User: The target is a hemerythrin-like domain-containing protein from Leptospira adleri.

Target sequence: MKNSSLNFAASRLRKSPERNVGLDSNISLKQGRNKDLDIGFYKNQHAEILNRLSEIENRLDFEISDNIEILSHELAGLSARLILHINMEENLVFPRVRDLIPSRGLSFHDEYVKKATNLKIAFKEYSSRWSLPSAILEREAEFRKETRWLIVSLRKLVKKEETEIYSVLEKGTKPV

Starting minibinder: MIEKVFKKELEKYLKQLSPEDAKELKEKFEKLLEKEKKNPSSFKEFEDLMEKAANKAFEKAKKQ

Predicted structure:
């Protein structure tokens, strides 16, 4: 099972290097790890994104034309936060997780990173399609359908990421 | 570093803004960098500034 393999990989990584990490070169690693790899920071980004997804989802139950200005503003804010989050993961999280897992876990990790990148691309296409209020108002049913699909996809990705990717970092991370 | 990622993402929005708005937001970003050097934080103010920049770019594009 993939869950068993990932947990096994994370457990072996954390156990193997523990004794050697506790020595003399603490200064640079400590500061860099606390600042760039604070998993709490990335979980807080997730919480913010999920809250905004729920707010947008709730608006889909009402007349879009009555709420179009607020909805468009919320979509723009979501875009900024989501793209920032994924770009931060690509630059700071995914490479570090890859360095911590054993060879047998690399295929799962790389497949996850590909899924995250594909969702970023799909989200950019979604944002381009619906960036203007007039585009939304002209094709409301299509907009509702695509937005609900996006929300489900993002919730699934966040859940999988926290359970299977962020868990690799939990050992070395402290609240900021 | 996280600050470098924030700067790179902010610059994407600054390119879409008037020189006046871009200058204002860049100055706020530099002030946040100085504040962060003295007292490391949760980076919430950087994220909020990023969203503000994105919203200004959206509002400008909407007027077209």
């Amino acid at each position: 099972m993939k869950n068993s393999s990932l947990n096994f990989a994370a457990s072996r990584l954390r156990k193997s290097p523990e004794r050697n990490v506790g020595l003399d070169s603490n200064i640079s690693l400590k500061q860099g790890r606390n600042k760039d790899l604070d998993i709490g920071f990335y979980k807080n980004q997730h919480a913010e994104i999920l809250n905004r997804l729920s707010e947008i989802e709730n608006r889909l139950d009402f007349e879009i034309s009555d709420n179009i200005e607020i909805l468009s503003h919320e979509l723009a804010g979501l875009s900024a936060r989501l793209i920032l989050h994924i770009n931060m993961e690509e630059n700071l999280v995914f490479p570090r997780v890859r360095d911590l897992i054993p060879s047998r876990g690399l295929s799962f990790h790389d497949e996850y990173v590909k899924k995250a990148t594909n969702l970023k691309i799909a989200f950019k296409e979604y944002s381009s399609r619906w960036s203007l209020p007039s585009a939304i108002l002209e094709r409301e049913a299509e907009f509702r359908k695509e937005t609900r699909w996006l929300i489900v996809s993002l919730r699934k990705l966040v859940k999988k990421e926290e359970t299977e990717i962020y868990s690799v970092l939990e050992k070395g991370t402290k609240p900021v | 570093m996280i600050e470098k990622v924030f700067k790179k993402e902010l610059e994407k929005y600054l390119k879409q803004l008037s020189p006046e708005d871009a200058k204002e937001l860049k100055e706020k970003f530099e002030k946040l960098l100085e504040k962060e050097k003295k007292n490391p934080s949760s980076f919430k103010e950087f994220e909020d500034l990023m969203e503000k920049a994105a919203n200004k770019a959206f509002e400008k594009a909407k007027k077209q």

Reply: Every structure and every shift in binding discussed here is a computed prediction, with no measurement to confirm it.

User: What does Asn55Asp do in the binder's third helix?

Reply: It is predicted to destabilize the complex. Asn55 both hydrogen-bonds to the target's His73 and rests against it. Aspartate keeps the bond but loses the packing, which may explain the cost.

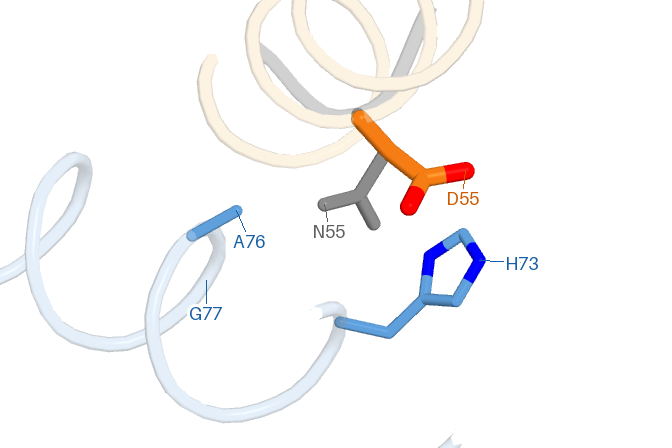
Asn55Asp near target His73, Ala76 and Gly77, with the old side chain gray, the new one orange and target residues blue. The close-ups each come from a single predicted structure, whose polar contacts are dashed; only those that persist from model to model count as bonds in the text.

User: And Glu51Arg, one turn earlier?

Reply: This swap is predicted to be strongly deleterious. Glu51 forms salt bridges with the target's Arg52 and Arg81, whereas the variant cannot be placed reliably. Another arginine probably turns attraction into repulsion.

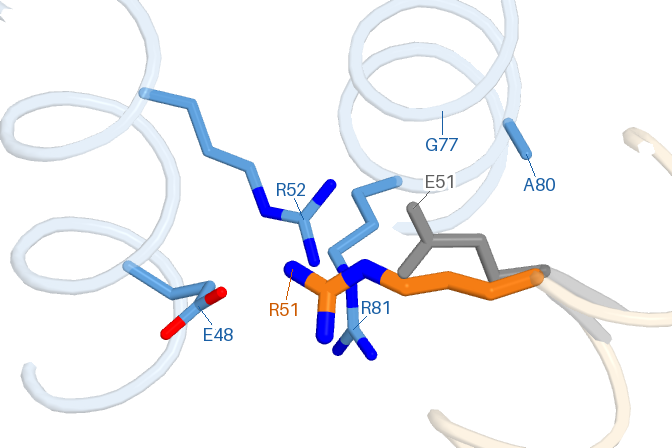
Glu51Arg, overlaid on the earlier pose, near target Arg52 and Arg81.

User: What about Met50Val next door?

Reply: It is predicted to be beneficial and becomes the incumbent. Methionine only grazes the target's Ala80 and Leu84, while valine settles against Leu84, and binder Glu47 gains a salt bridge to target Arg81. The compact side chain may let the helix seat more closely.

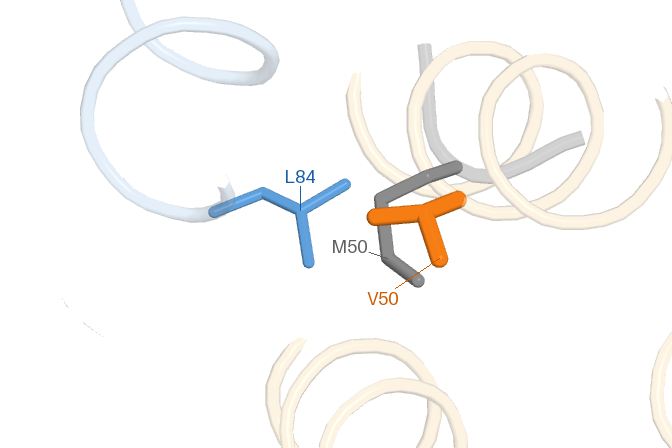
Met50Val beside target Leu84.

User: How does Glu47Asn fare on that background?

Reply: It is predicted to destabilize the complex greatly. Glu47 lies against the target's Phe41 and Leu84, hydrogen-bonds to Gln45 and pairs with Arg81. Shorter, uncharged asparagine retains only the Gln45 bond. Binder Glu36 also loses its salt bridge to target Lys35.

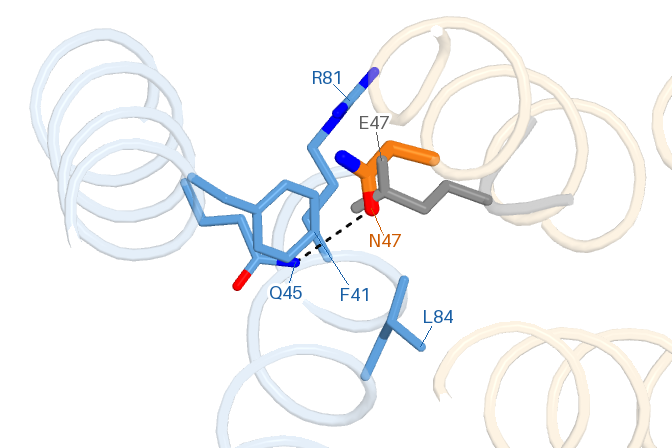
Glu47Asn among target Phe41, Gln45, Arg81 and Leu84.

User: What happens with Val5Phe in the first helix?

Reply: The predicted effect is deleterious. Both side chains touch the target's Met88, Asn91 and Leu92, but binder Glu47 and Val50 now leave target Leu84, and the Glu47 bridge to Arg81 breaks. The bulky ring may nudge the binder out of position.

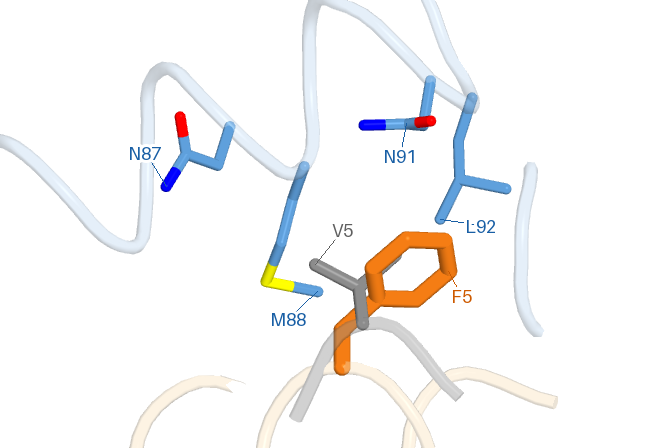
Val5Phe beside target Met88, Asn91 and Leu92.

User: And Glu47His together with Phe58Met?

Reply: The pair is predicted to be highly deleterious, and no dependable binding arrangement emerges. It removes both the acid facing target Gln45 and Arg81 and the ring lying on target Ser72 and Ala76, so the blame cannot be divided.

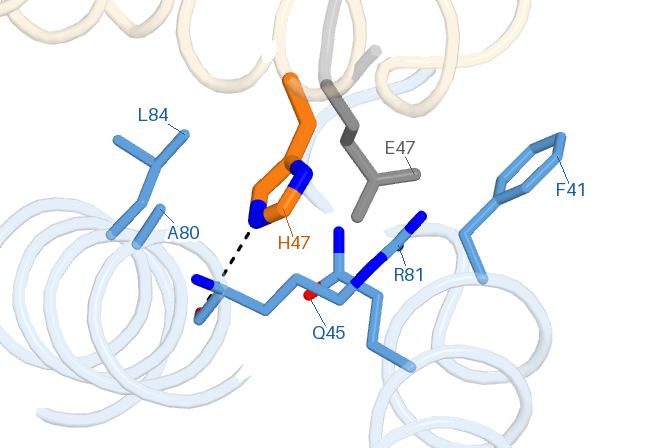
Glu47His near target Phe41, Gln45 and Arg81.

User: What if the charge stays, with Glu47Asp?

Reply: This is predicted to destabilize the complex, though less than asparagine does. Aspartate only brushes glutamate's target partners, and new contact between binder Phe6 and target Phe41 does not compensate. Both reach and charge appear to matter here.

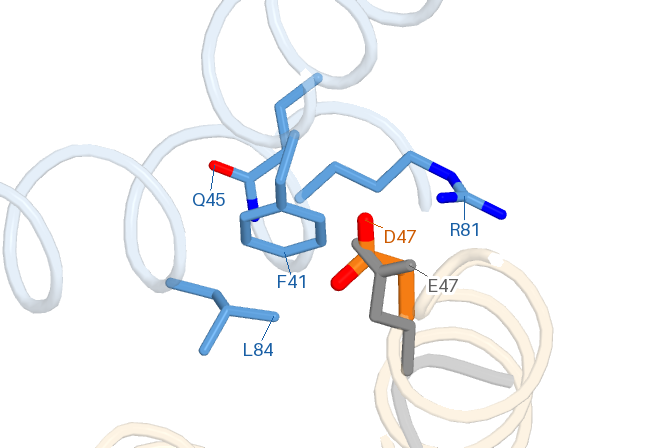
Glu47Asp among target Phe41, Gln45, Arg81 and Leu84.

User: How about Phe6Lys?

Reply: It is predicted to destabilize the complex severely. Phe6 covers the target's Leu84 and Met88, while the lysine variant has no trustworthy placement. A charged side chain is probably a poor match for that greasy patch.

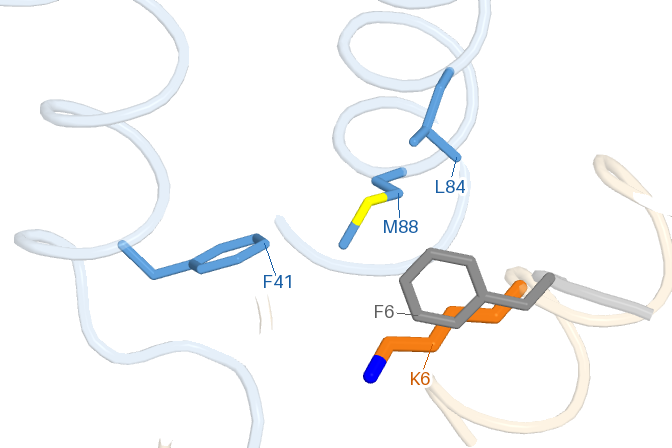
Phe6Lys near target Phe41, Leu84 and Met88.

User: And Ile2Val?

Reply: That is predicted to be neutral, so the incumbent stays. Valine gives up contact with the target's Phe41 and Asp36, including a backbone hydrogen bond to the latter, but keeps Met88 and Leu92. Those remaining hydrophobic contacts seem sufficient.

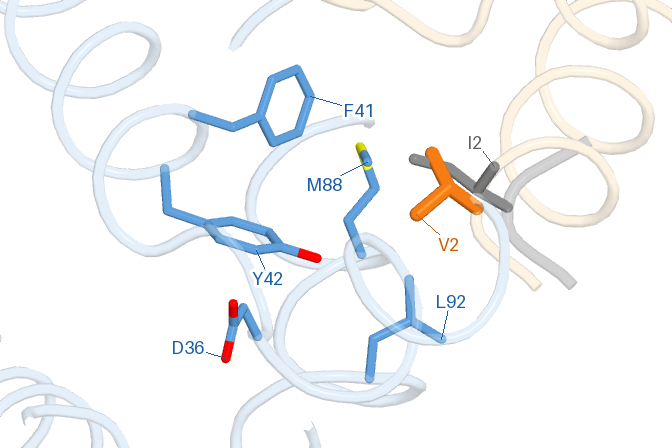
Ile2Val among target Asp36, Phe41, Met88 and Leu92.

User: What do Glu9Lys and Glu36Arg do together?

Reply: They are predicted to be very deleterious. Lys9 lies against the target's Ile83 and Leu84 but lacks glutamate's hydrogen bond to Asn87. Arg36, in the second helix, loses the salt bridge to target Lys35. Binder Ile2 and Phe43 also slip off target Asp36 and Lys35, respectively. Either charge reversal could be responsible.

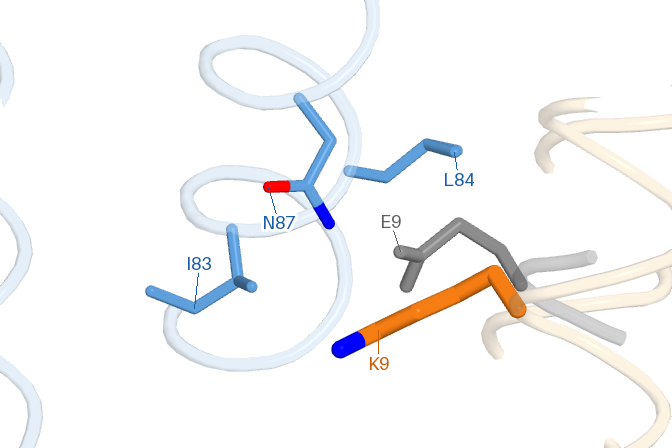
Glu9Lys beside target Ile83, Leu84 and Asn87.

User: What about Glu3Asp?

Reply: It is predicted to destabilize the complex sharply. Glu3 sits near the like-charged target Asp36, aspartate makes no lasting contact, and binder Ile2 stops resting on Asp36. These small changes do not explain so large a loss.

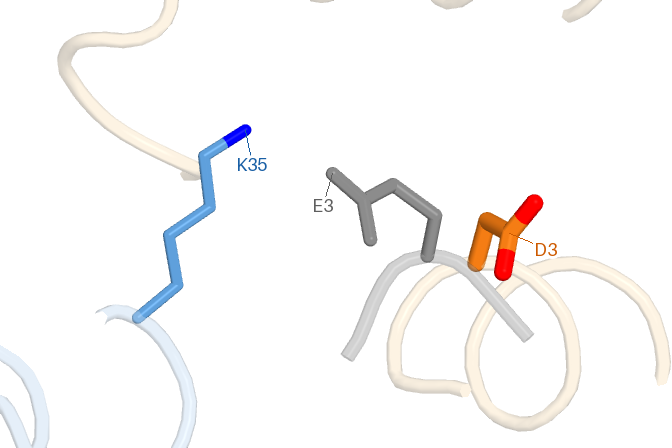
Glu3Asp near target Lys35.

User: And the same swap further along, Glu9Asp?

Reply: This variant is predicted to stabilize the complex and takes over as the incumbent. Aspartate keeps the hydrogen bond to target Asn87 and the packing on Leu84, and adds a bond to Leu84's backbone. The shorter acid seems better positioned, even though binder Glu47 loses touch with Leu84.

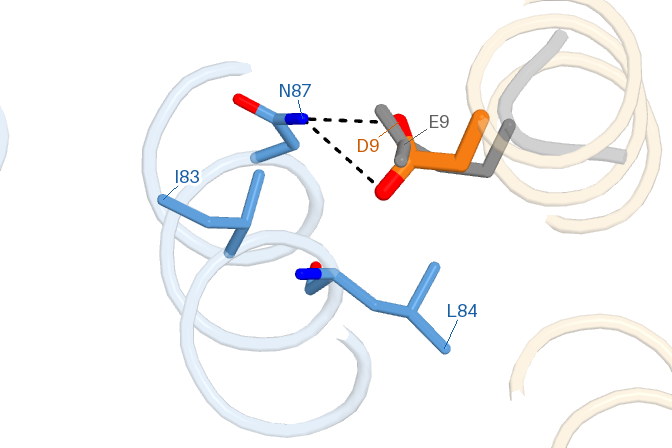
Glu9Asp beside target Ile83, Leu84 and Asn87.

User: How does Phe43Leu do, in the loop before the third helix?

Reply: It is predicted to be deleterious. Phenylalanine spans the target's Lys35 and Phe41, while leucine reaches only Phe41. Binder Ile2 also leaves Phe41, although Glu47 regains target Leu84. The broad ring probably fills this spot better.

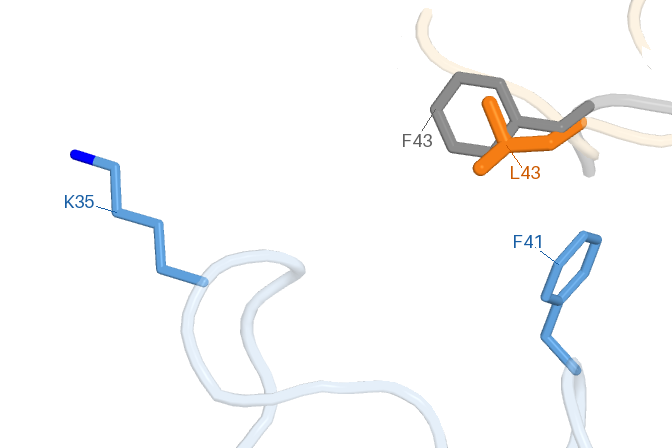
Phe43Leu beside target Lys35 and Phe41.

User: What about Asn55His with Phe58Tyr?

Reply: Together they are predicted to be beneficial, giving a new incumbent. By now Asn55 merely rests on the target's His73. Histidine hydrogen-bonds to that residue and to the backbone of His73 and Gly77, and lies against His73, Ala76 and Gly77. Tyr58 keeps phenylalanine's contacts with target Ser72, His73 and Ala76. The new contacts point toward histidine, but neither swap is tested alone.

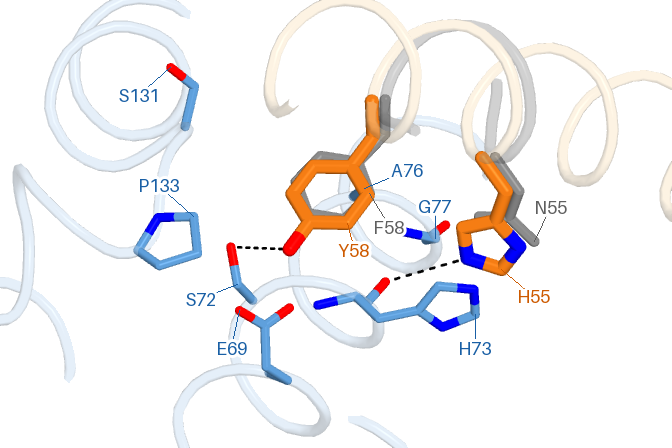
Asn55His and Phe58Tyr along target Ser72, His73, Ala76 and Gly77.

User: And Glu47Lys with Glu51Asn?

Reply: This combination is predicted to destabilize the complex heavily, leaving its arrangement uncertain. In the incumbent, Glu47 engages target Phe41 and Gln45, and Glu51 pairs with Arg52 and Arg81. Removing both acids and adding a lysine probably suits this basic patch poorly, though the individual effects are not separated.

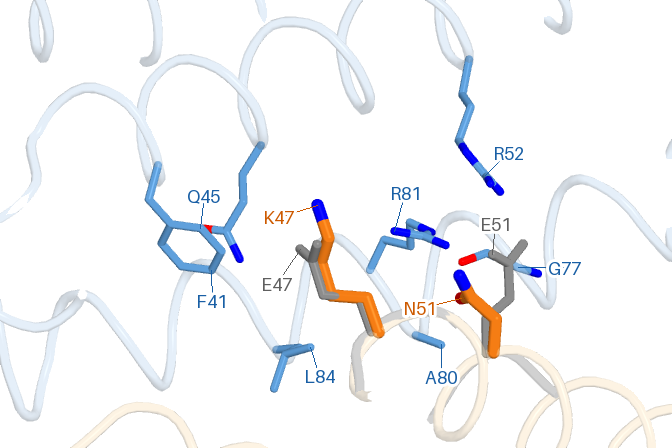
Glu47Lys and Glu51Asn, overlaid on the earlier pose, near target Gln45, Arg52 and Arg81.

User: What does Met1Asp change?

Reply: It is predicted to be neutral and is not kept. Methionine only skims the target's Asp36 and Leu92, and aspartate skims Leu92, so the terminus appears to contribute little.

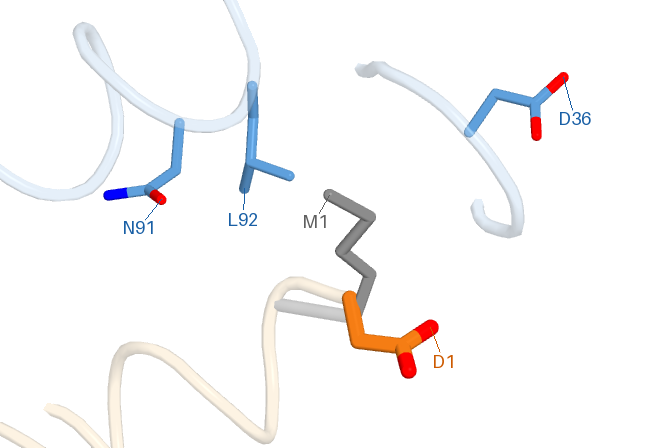
Met1Asp near target Asp36 and Leu92.

User: Which design comes out best overall?

Reply: The one carrying Glu9Asp, Met50Val, Asn55His and Phe58Tyr. It is predicted to bind far better than the start, with a confidently modelled interface.

Final sequence: MIEKVFKKDLEKYLKQLSPEDAKELKEKFEKLLEKEKKNPSSFKEFEDLVEKAAHKAYEKAKKQ

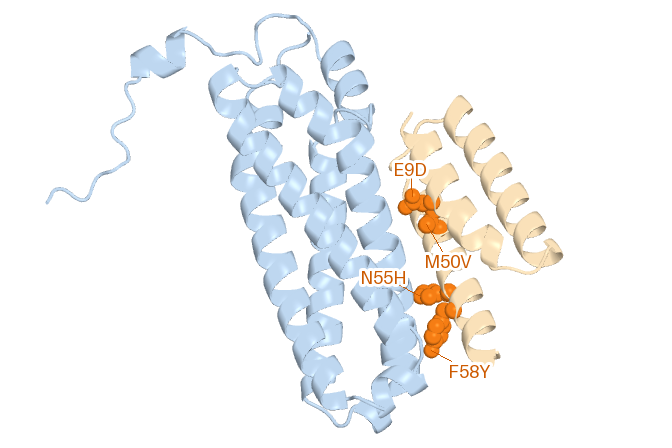
The final complex, with the target pale blue, the binder pale orange and side chains that differ from the start as orange spheres.

User: So what does this target want from a binder?

Reply: The predictions favor hydrophobic cover for the target's Phe41, Leu84, Met88 and Leu92. On the binder, that means isoleucine or valine at position 2, valine rather than phenylalanine at 5, and phenylalanine at 6 and 43. Valine at 50 is preferred over methionine, and aspartate at 9 reaches target Asn87 and the Leu84 backbone.

They also favor acids facing the target's Gln45, Arg52 and Arg81: full-length glutamate at binder positions 47 and 51, alongside the untested Asp48. Further along, binder His55 and Tyr58 together suit the surface around target His73, while Lys62, also untested, pairs with target Glu69.

The changes they disfavor are positive charge facing the target's arginines or its hydrophobic patch, a shorter side chain at binder position 47, aspartate at 55 and, for unclear reasons, aspartate at 3.